How does a small helical protein grip a surface made mostly of loops? The site on our target, a cytochrome P460 domain-containing protein from Pseudomonadota, mixes aromatic rings and prolines with charged side chains and backbone polar groups. A binder has to cover the greasy parts while compensating any polar group it strips of water. All structures and binding effects here are computed estimates, untested by experiment.

The target sequence: MAIAGCTLQSDSGAGSSAATGQPLPFSGKDSMAYAAKLWRGMQQANLVGSNRIMSTPYTGQHPHGAILDTIDRPFTLDGHTGYLIIKRNYGGEGVSKQAVANDPDKWLAAITVMYRREAGYDPENRNWFWAKYLPDGHLAKNPQGMALAGRVAKGANQGCIACHQSAPGGDYVFNHDRYR

The starting 74-residue minibinder: MSLREELLALFDQAFRRVKAAGADISREEFQSRINFLWFVGDDYLPGADDETRRLVREAYRELLRRFERLARRR

In silico complex, binder last:
Amino acid sequence: MAIAGCTLQSDSGAGSSAATGQPLPFSGKDSMAYAAKLWRGMQQANLVGSNRIMSTPYTGQHPHGAILDTIDRPFTLDGHTGYLIIKRNYGGEGVSKQAVANDPDKWLAAITVMYRREAGYDPENRNWFWAKYLPDGHLAKNPQGMALAGRVAKGANQGCIACHQSAPGGDYVFNHDRYR
Amino acid sequence: MSLREELLALFDQAFRRVKAAGADISREEFQSRINFLWFVGDDYLPGADDETRRLVREAYRELLRRFERLARRR
Repeated sequence: MAIAGCTLQSDSGAGSSAATGQPLPFSGKDSMAYAAKLWRGMQQANLVGSNRIMSTPYTGQHPHGAILDTIDRPFTLDGHTGYLIIKRNYGGEGVSKQAVANDPDKWLAAITVMYRREAGYDPENRNWFWAKYLPDGHLAKNPQGMALAGRVAKGANQGCIACHQSAPGGDYVFNHDRYR
Repeated sequence: MSLREELLALFDQAFRRVKAAGADISREEFQSRINFLWFVGDDYLPGADDETRRLVREAYRELLRRFERLARRR
């Protein structure tokens, strides 16, 4: 029989990637759940949210200055200790280092995170888990509505790395300029 | 060059790199490259006004449409 089942797509229609369960590098159910757990752990450690530890704002990489700050450190989640990099993105018309230093919550637009997960998670990309959060801890989404949490596809970040300066540490990270 | 023009040029450059990789990349790999570009490019967007953000989102959607057409020709 073939299946008439396909013709009876649910009346909701259209949630394409989540409905198909395709193995997308971002926006998988497991990746979204892990991102939520990571947020809670970071929040408990005062690394995100209200009363978070602050660092010195700096101008982002050329050519165009977003204002950023960064905290990086070892971090333990569920018994695994991996390196955690938190980059806070500040934006809005009129943003500057001084404006952010004076009122960081006003200008905070997003928090981008890399966390080195356990061996076996994504060996081809050094086991980095990537997530972008809104200030309230919900995941940011691309224009298709896909949540930005998970892992990169094989080779995908190499093209994008050519658009950015290397960060200290030599990994897949773009985490420099905070010393300028 | 305006901030809008610079942001759109960044996305156009990314598209040319994906196109140069040819039709050999999978849909999953293309989607990952576009999502990672969006993920990284956000450092640039916080200084943009609402119209520029809208145009960049439209450019992102156009990249996906162009890739879908390219994938179907194979």

Mutations always refer to the binder, and each variant is compared with the parent sequence, the best design up to that point.

Is there any binding penalty from I25Y/D42S/P46D?

Result: None; the prediction is a bonus, and this becomes the parent sequence. Binder Pro46 packed on target Gly91, whereas Asp46 hydrogen-bonds to target Asn89, rests against Ala109 and forms a salt bridge with Lys132. Binder position 42 gives up its own bridge to that lysine but keeps a hydrogen bond through serine. Tyr25 makes no steady contact. Moving the negative charge plausibly serves both target partners at once, though the binder also shifts and no mutation is tested alone.

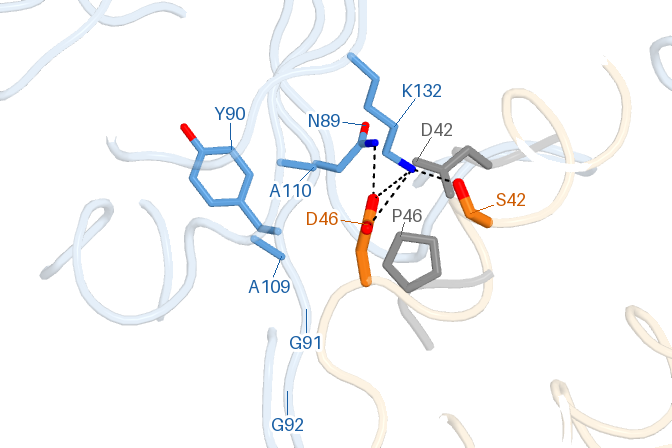
P46D and D42S near target Asn89, Ala109 and Lys132, with old side chains gray, new ones orange and target residues blue. In every panel, a dashed line is a polar contact in that particular model; the text goes by what most predictions agree on, which may be fewer bonds.

Does binding survive D24E/Y25L/Y60K intact?

Result: No, it is predicted to weaken greatly, and the parent stays. The variant cannot be placed reliably on the target. Binder positions 24 and 25 had no steady contacts, but Tyr60 lay against target Asn142, Pro143 and Gln144, hydrogen-bonding to both amides. Flexible lysine lacks a flat ring to lay on that loop, making Y60K the likeliest cause.

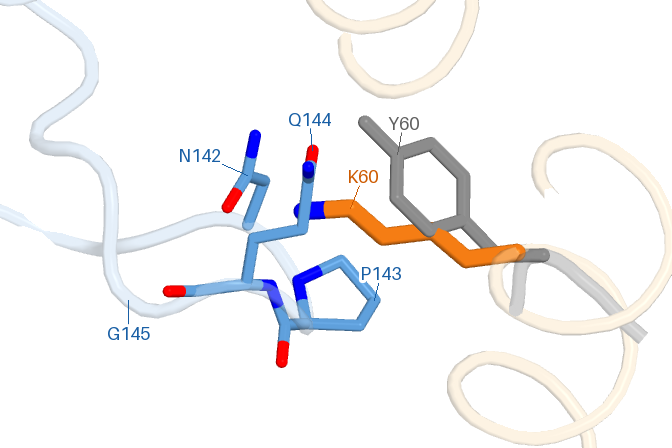
Y60K overlaid on the parent's pose, beside target Asn142, Pro143 and Gln144.

Is F36V/L37R harmful or helpful to the complex?

Result: Very harmful in the model, so we discard it. No dependable binding arrangement emerges. Binder Phe36 had packed against target Phe26, Trp130, Val152 and Cys160, a hydrophobic patch that valine is probably too short to span. Leu37 had no steady target contact, but a charge there might disturb the binder's own packing.

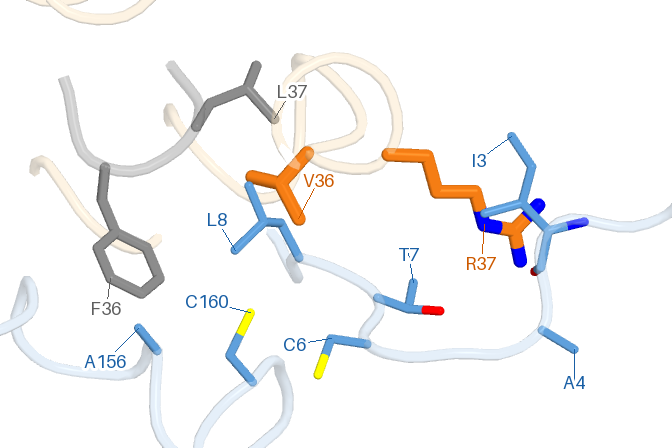
F36V and L37R superimposed on the parent's pose, with target Ala156 and Cys160 among the residues drawn.

Should N35V/V40I be avoided?

Result: No, predicted binding improves greatly, and both mutations enter the parent sequence. Binder Asn35 touched target Phe26 and hydrogen-bonded to Asn142; Val35 gives up that bond and packs on Phe26 and Met146. Binder Ile40 keeps valine's contact with target Cys160 but leaves Pro63. As the complex shifts, binder Leu3 settles on that proline and the Met1 backbone bonds to target His62. A nonpolar side chain between phenylalanine and methionine may be worth more than the lost hydrogen bond, although the two mutations share the credit.

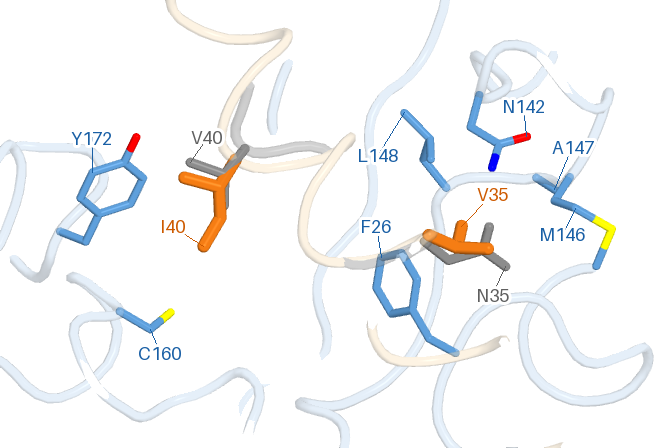
N35V and V40I with target Phe26, Asn142, Met146 and Cys160.

Does Y25W/R61H carry a binding penalty?

Result: Yes, the model predicts one, and the parent is kept. Binder Trp25 reaches target Asp11, where tyrosine had no steady partner, and His61 packs on target Pro143, which arginine only grazed. But the binder moves, separating its Glu28 from target Leu24 and its Phe36 from Cys160, and breaking the Arg33 bond to the target's Lys154 backbone. New contacts at the rim apparently fail to repay those losses.

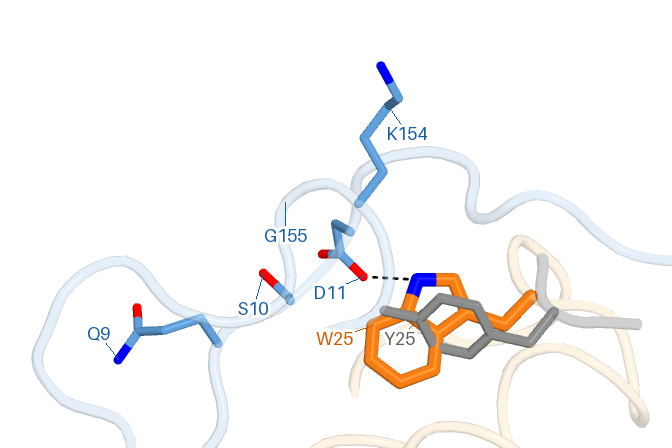
Y25W near target Asp11, Lys154 and Gly155.

Does binding come through V35I/G47F intact?

Result: No, it falls sharply in the prediction, and neither mutation is kept. Binder Ile35 retains valine's contacts with target Phe26 and Met146 and adds Ser27. Phe47 presses on target Ala66, Asn89, Tyr90 and Gly91, where glycine hardly touched. Meanwhile, binder Asp43 loses hydrogen bonds to target His64 and Asn89. The extra bulk may push these polar partners apart, or the binder's loop may need glycine's backbone freedom.

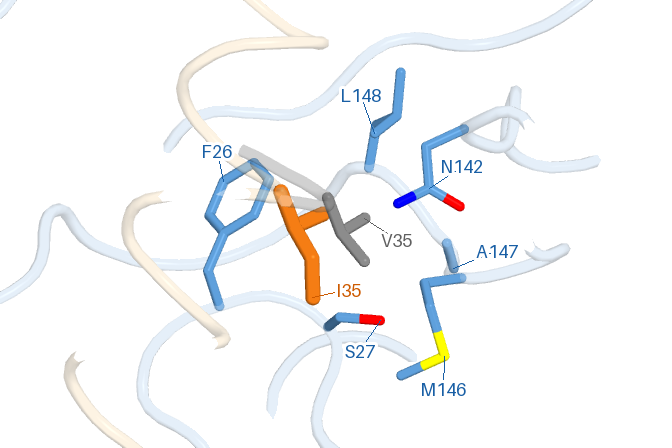
V35I beside target Phe26, Ser27 and Met146.

Does L3Q/S32V/F39S harm or help the complex?

Result: It is predicted to do great harm, and the parent stands. The model finds no convincing placement. Binder Phe39 had covered target Phe26, Trp130, Ala131 and Lys132, and serine would leave much of that surface bare. Valine also lacks the hydroxyl of binder Ser32, which bonded to the target's Phe26 backbone, while glutamine puts a polar group where Leu3 met target Pro63. Any of these could matter.

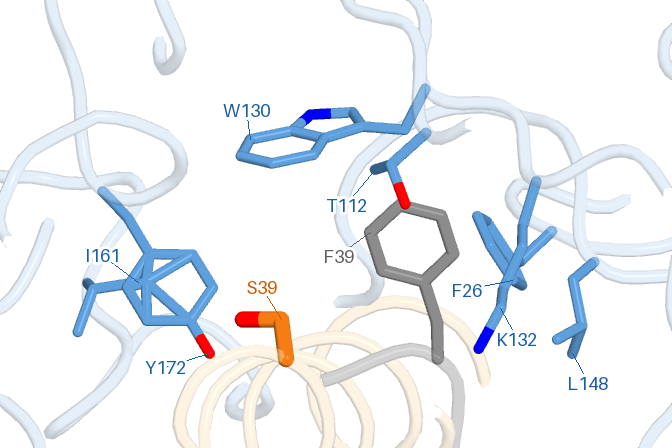
F39S laid onto the parent's pose, with target Phe26, Trp130 and Lys132.

Should we steer clear of Y44E/G47S?

Result: Yes, computed binding drops steeply, so we keep the parent. How this variant would sit is uncertain. Binder Tyr44 had packed on target Ile3, Pro63 and His64, and glutamate replaces that broad ring with a charge that prefers water. Serine also displaces binder Gly47, next to target Gly65 and Gly91. Both replacements of this glycine accompany large losses, though each comes with another mutation.

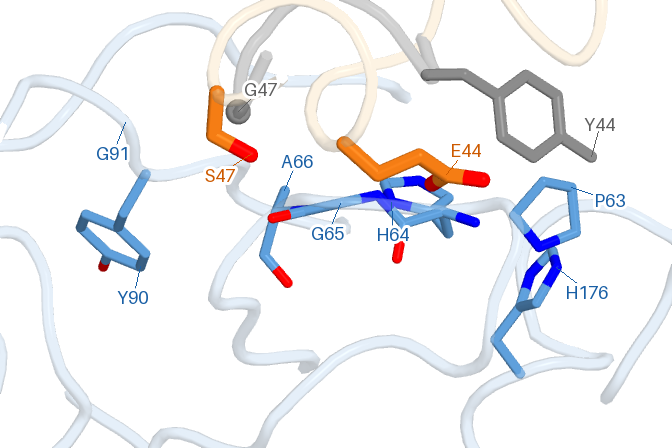
Y44E and G47S overlaid on the parent's pose, near target Pro63, His64, Gly65 and Gly91.

Is there a cost to binding from R17E/L37V?

Result: None; binding is predicted to improve, and this is the new parent sequence. Binder Glu17 packs on target Gly159, which arginine only brushed. Position 37 has no steady target contact as either leucine or valine. The binder readjusts, bringing its Ser32 against target Phe26. Better seating may contribute, but these modest contact changes do not fully explain the gain.

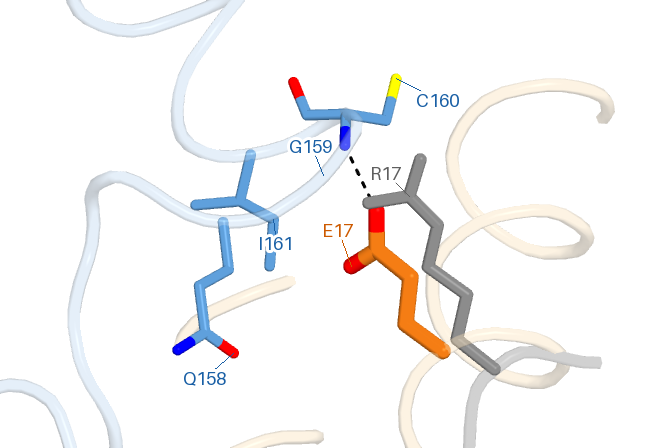
R17E beside target Gln158, Gly159 and Cys160.

Does binding withstand E6R/R33L?

Result: No, the model has it much weaker, and the variant is dropped. Binder Glu6 hydrogen-bonded to target His62 and packed on Pro63, while Arg6 finds no steady partner. Leu33 gains packing on target Ala153 and Ala156, where arginine made only glancing contact. The shifted binder also loses its Met1 bond to His62 and its Glu17 contact with Gly159. The charge reversal may loosen the first helix more than leucine can compensate.

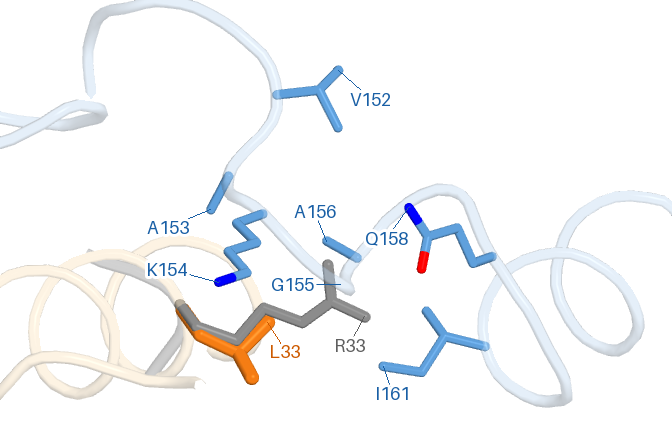
R33L near target Val152, Ala153 and Ala156.

Is E17R/Y25I/V35N helpful or harmful?

Result: Strongly harmful by prediction, so the parent remains. All three positions return to their starting residues. Binder Arg17 moves from target Gly159 to Gln158, and Ile25 loses the contact that tyrosine has by now made with target Lys154. Asn35 hydrogen-bonds to target Ser27, Asn142 and the Ala147 backbone but leaves Met146, and binder Leu3 and Glu6 come off target Pro63. Added hydrogen bonds need not pay, since polar groups must first shed water. This fits the earlier gain with Val35 without isolating it.

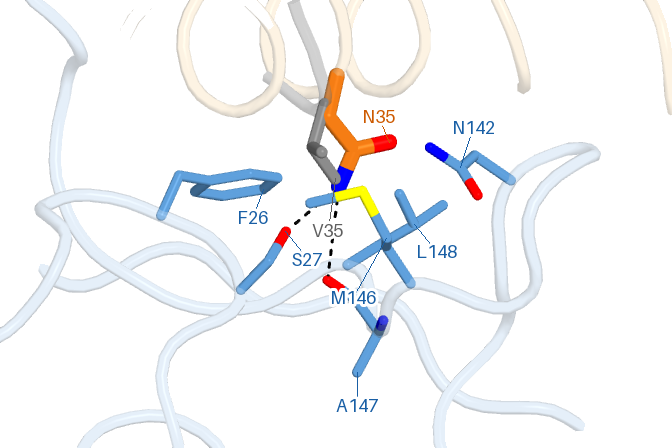
V35N among target Phe26, Ser27, Asn142, Met146 and Ala147.

Is L3I/S26V/E29L one to avoid?

Result: Yes, expected binding is far poorer, and we leave it behind. The modeled complex has no trustworthy geometry. Binder Glu29 had packed on target Ala153 and formed a salt bridge with Lys154, which leucine cannot do. Isoleucine reshapes the side chain that met target Pro63, and valine could alter the binder's loop at position 26, which had no steady target contact. The lost charge pair is a reasonable suspect.

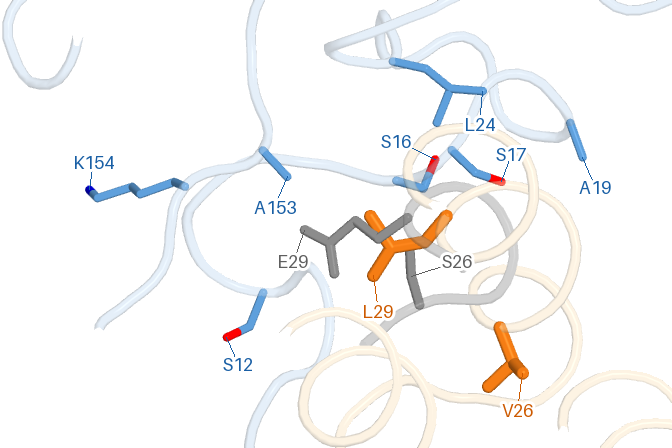
E29L and S26V superimposed on the parent's pose, with target Leu24, Ala153 and Lys154.

Does binding pay a price for L10K/S32D/D43S?

Result: Yes, a heavy predicted one, and the parent is unchanged. Binder Asp43 hydrogen-bonded to target His64 and Asn89 and paired with Lys87; Ser43 only skims Asn89 and Lys132. Removing a negative charge near target Asp171 might seem attractive, but it probably costs more than it relieves. Binder Asp32 also loses serine's bond to the target's Phe26 backbone, while position 10 stays marginal as either leucine or lysine.

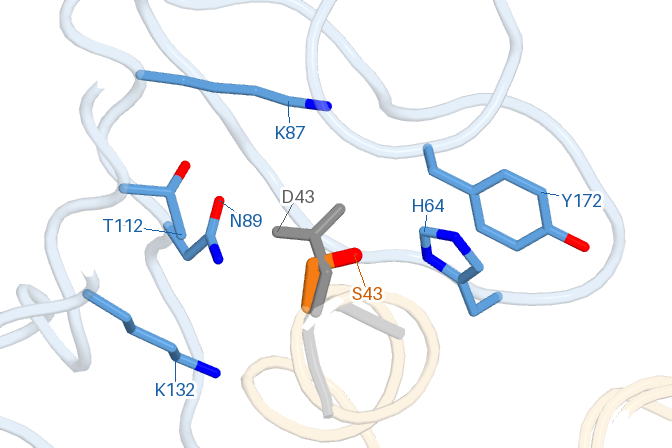
D43S with target His64, Lys87, Asn89 and Lys132.

Is binding preserved with Q13E/Y60W/L64M?

Result: No, it weakens greatly in the calculation, and these mutations are set aside. Binder Tyr60 hydrogen-bonded to target Asn142 and packed on Pro143, but Trp60 scarcely reaches the proline. Met64 loses leucine's contact with target Gln144, and position 13 has no steady contact either way. The binder also slips off target His62 and Pro63. Taken with the lysine variant, this suggests that position 60 benefits from tyrosine's particular shape and hydroxyl.

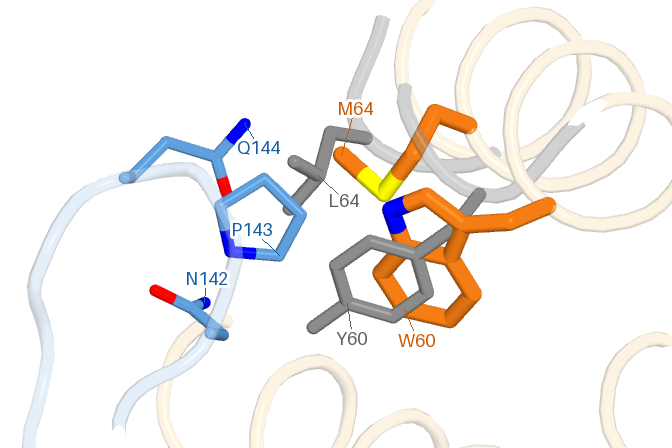
Y60W and L64M beside target Asn142, Pro143 and Gln144.

Does R33K/F36L help or harm the complex?

Result: The predicted harm is large, and the parent is retained. Binder Leu36 keeps target Phe26 and finds Ile161, but loses phenylalanine's contacts with Trp130 and Val152. Lys33, like arginine, touches the target only lightly. Both valine and leucine at position 36 accompany large losses, suggesting that this patch needs the reach of a flat ring as well as hydrophobicity.

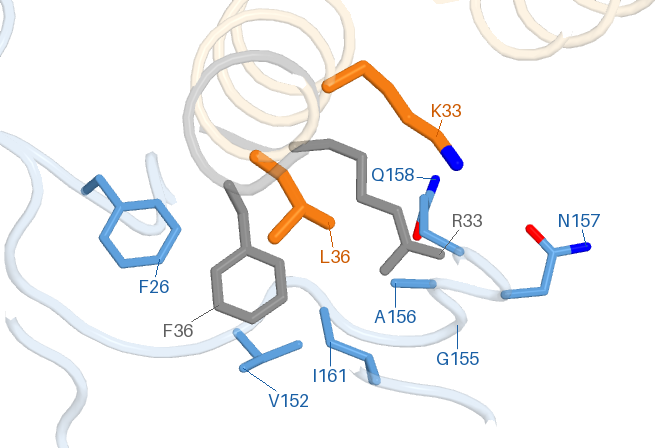
F36L and R33K near target Phe26, Val152, Gln158 and Ile161.

The best design overall carries R17E/I25Y/N35V/L37V/V40I/D42S/P46D. It is predicted to bind far better than the start, and its interface is modeled with confidence.

Its sequence: MSLREELLALFDQAFREVKAAGADYSREEFQSRIVFVWFIGSDYLDGADDETRRLVREAYRELLRRFERLARRR

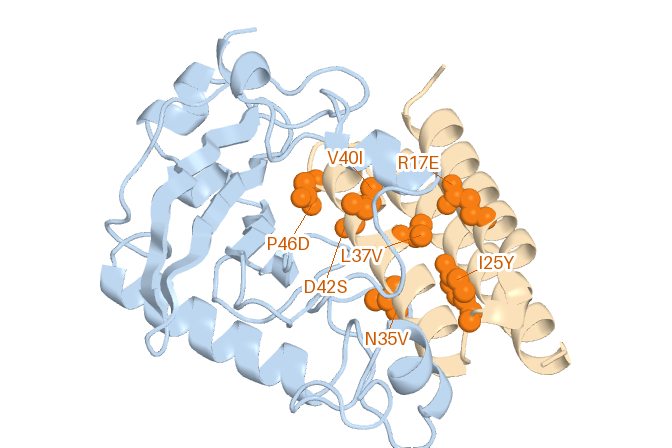
The whole final complex, with the target pale blue, the binder pale orange and side chains that differ from the start as orange spheres.

So what does this target want? Because mutations came in groups, individual preferences remain inferences. The predictions favor a hydrophobic center on the binder's second helix, with Phe36 and Phe39 over target Phe26 and Trp130, and compact Val35 against Phe26 and Met146. Beside it they favor polar partners: binder Asp43 for target His64, Lys87 and Asn89, Asp46 for Asn89 and Lys132, and Ser42 for Lys132. Binder Ser32 supplies a bond to the target's Phe26 backbone, and Glu29 pairs with target Lys154.

At the edges, the models favor binder Leu3, Glu6 and Tyr44 against the target's His62 to His64 loop, and Trp38 and Tyr60 against Asn142 and Pro143. They argue against shrinking the central phenylalanines, removing the paired acids, or replacing Tyr60 or Gly47. Added bulk and extra hydrogen bonds are poor bargains in these predictions when they come with the loss of contacts already in place.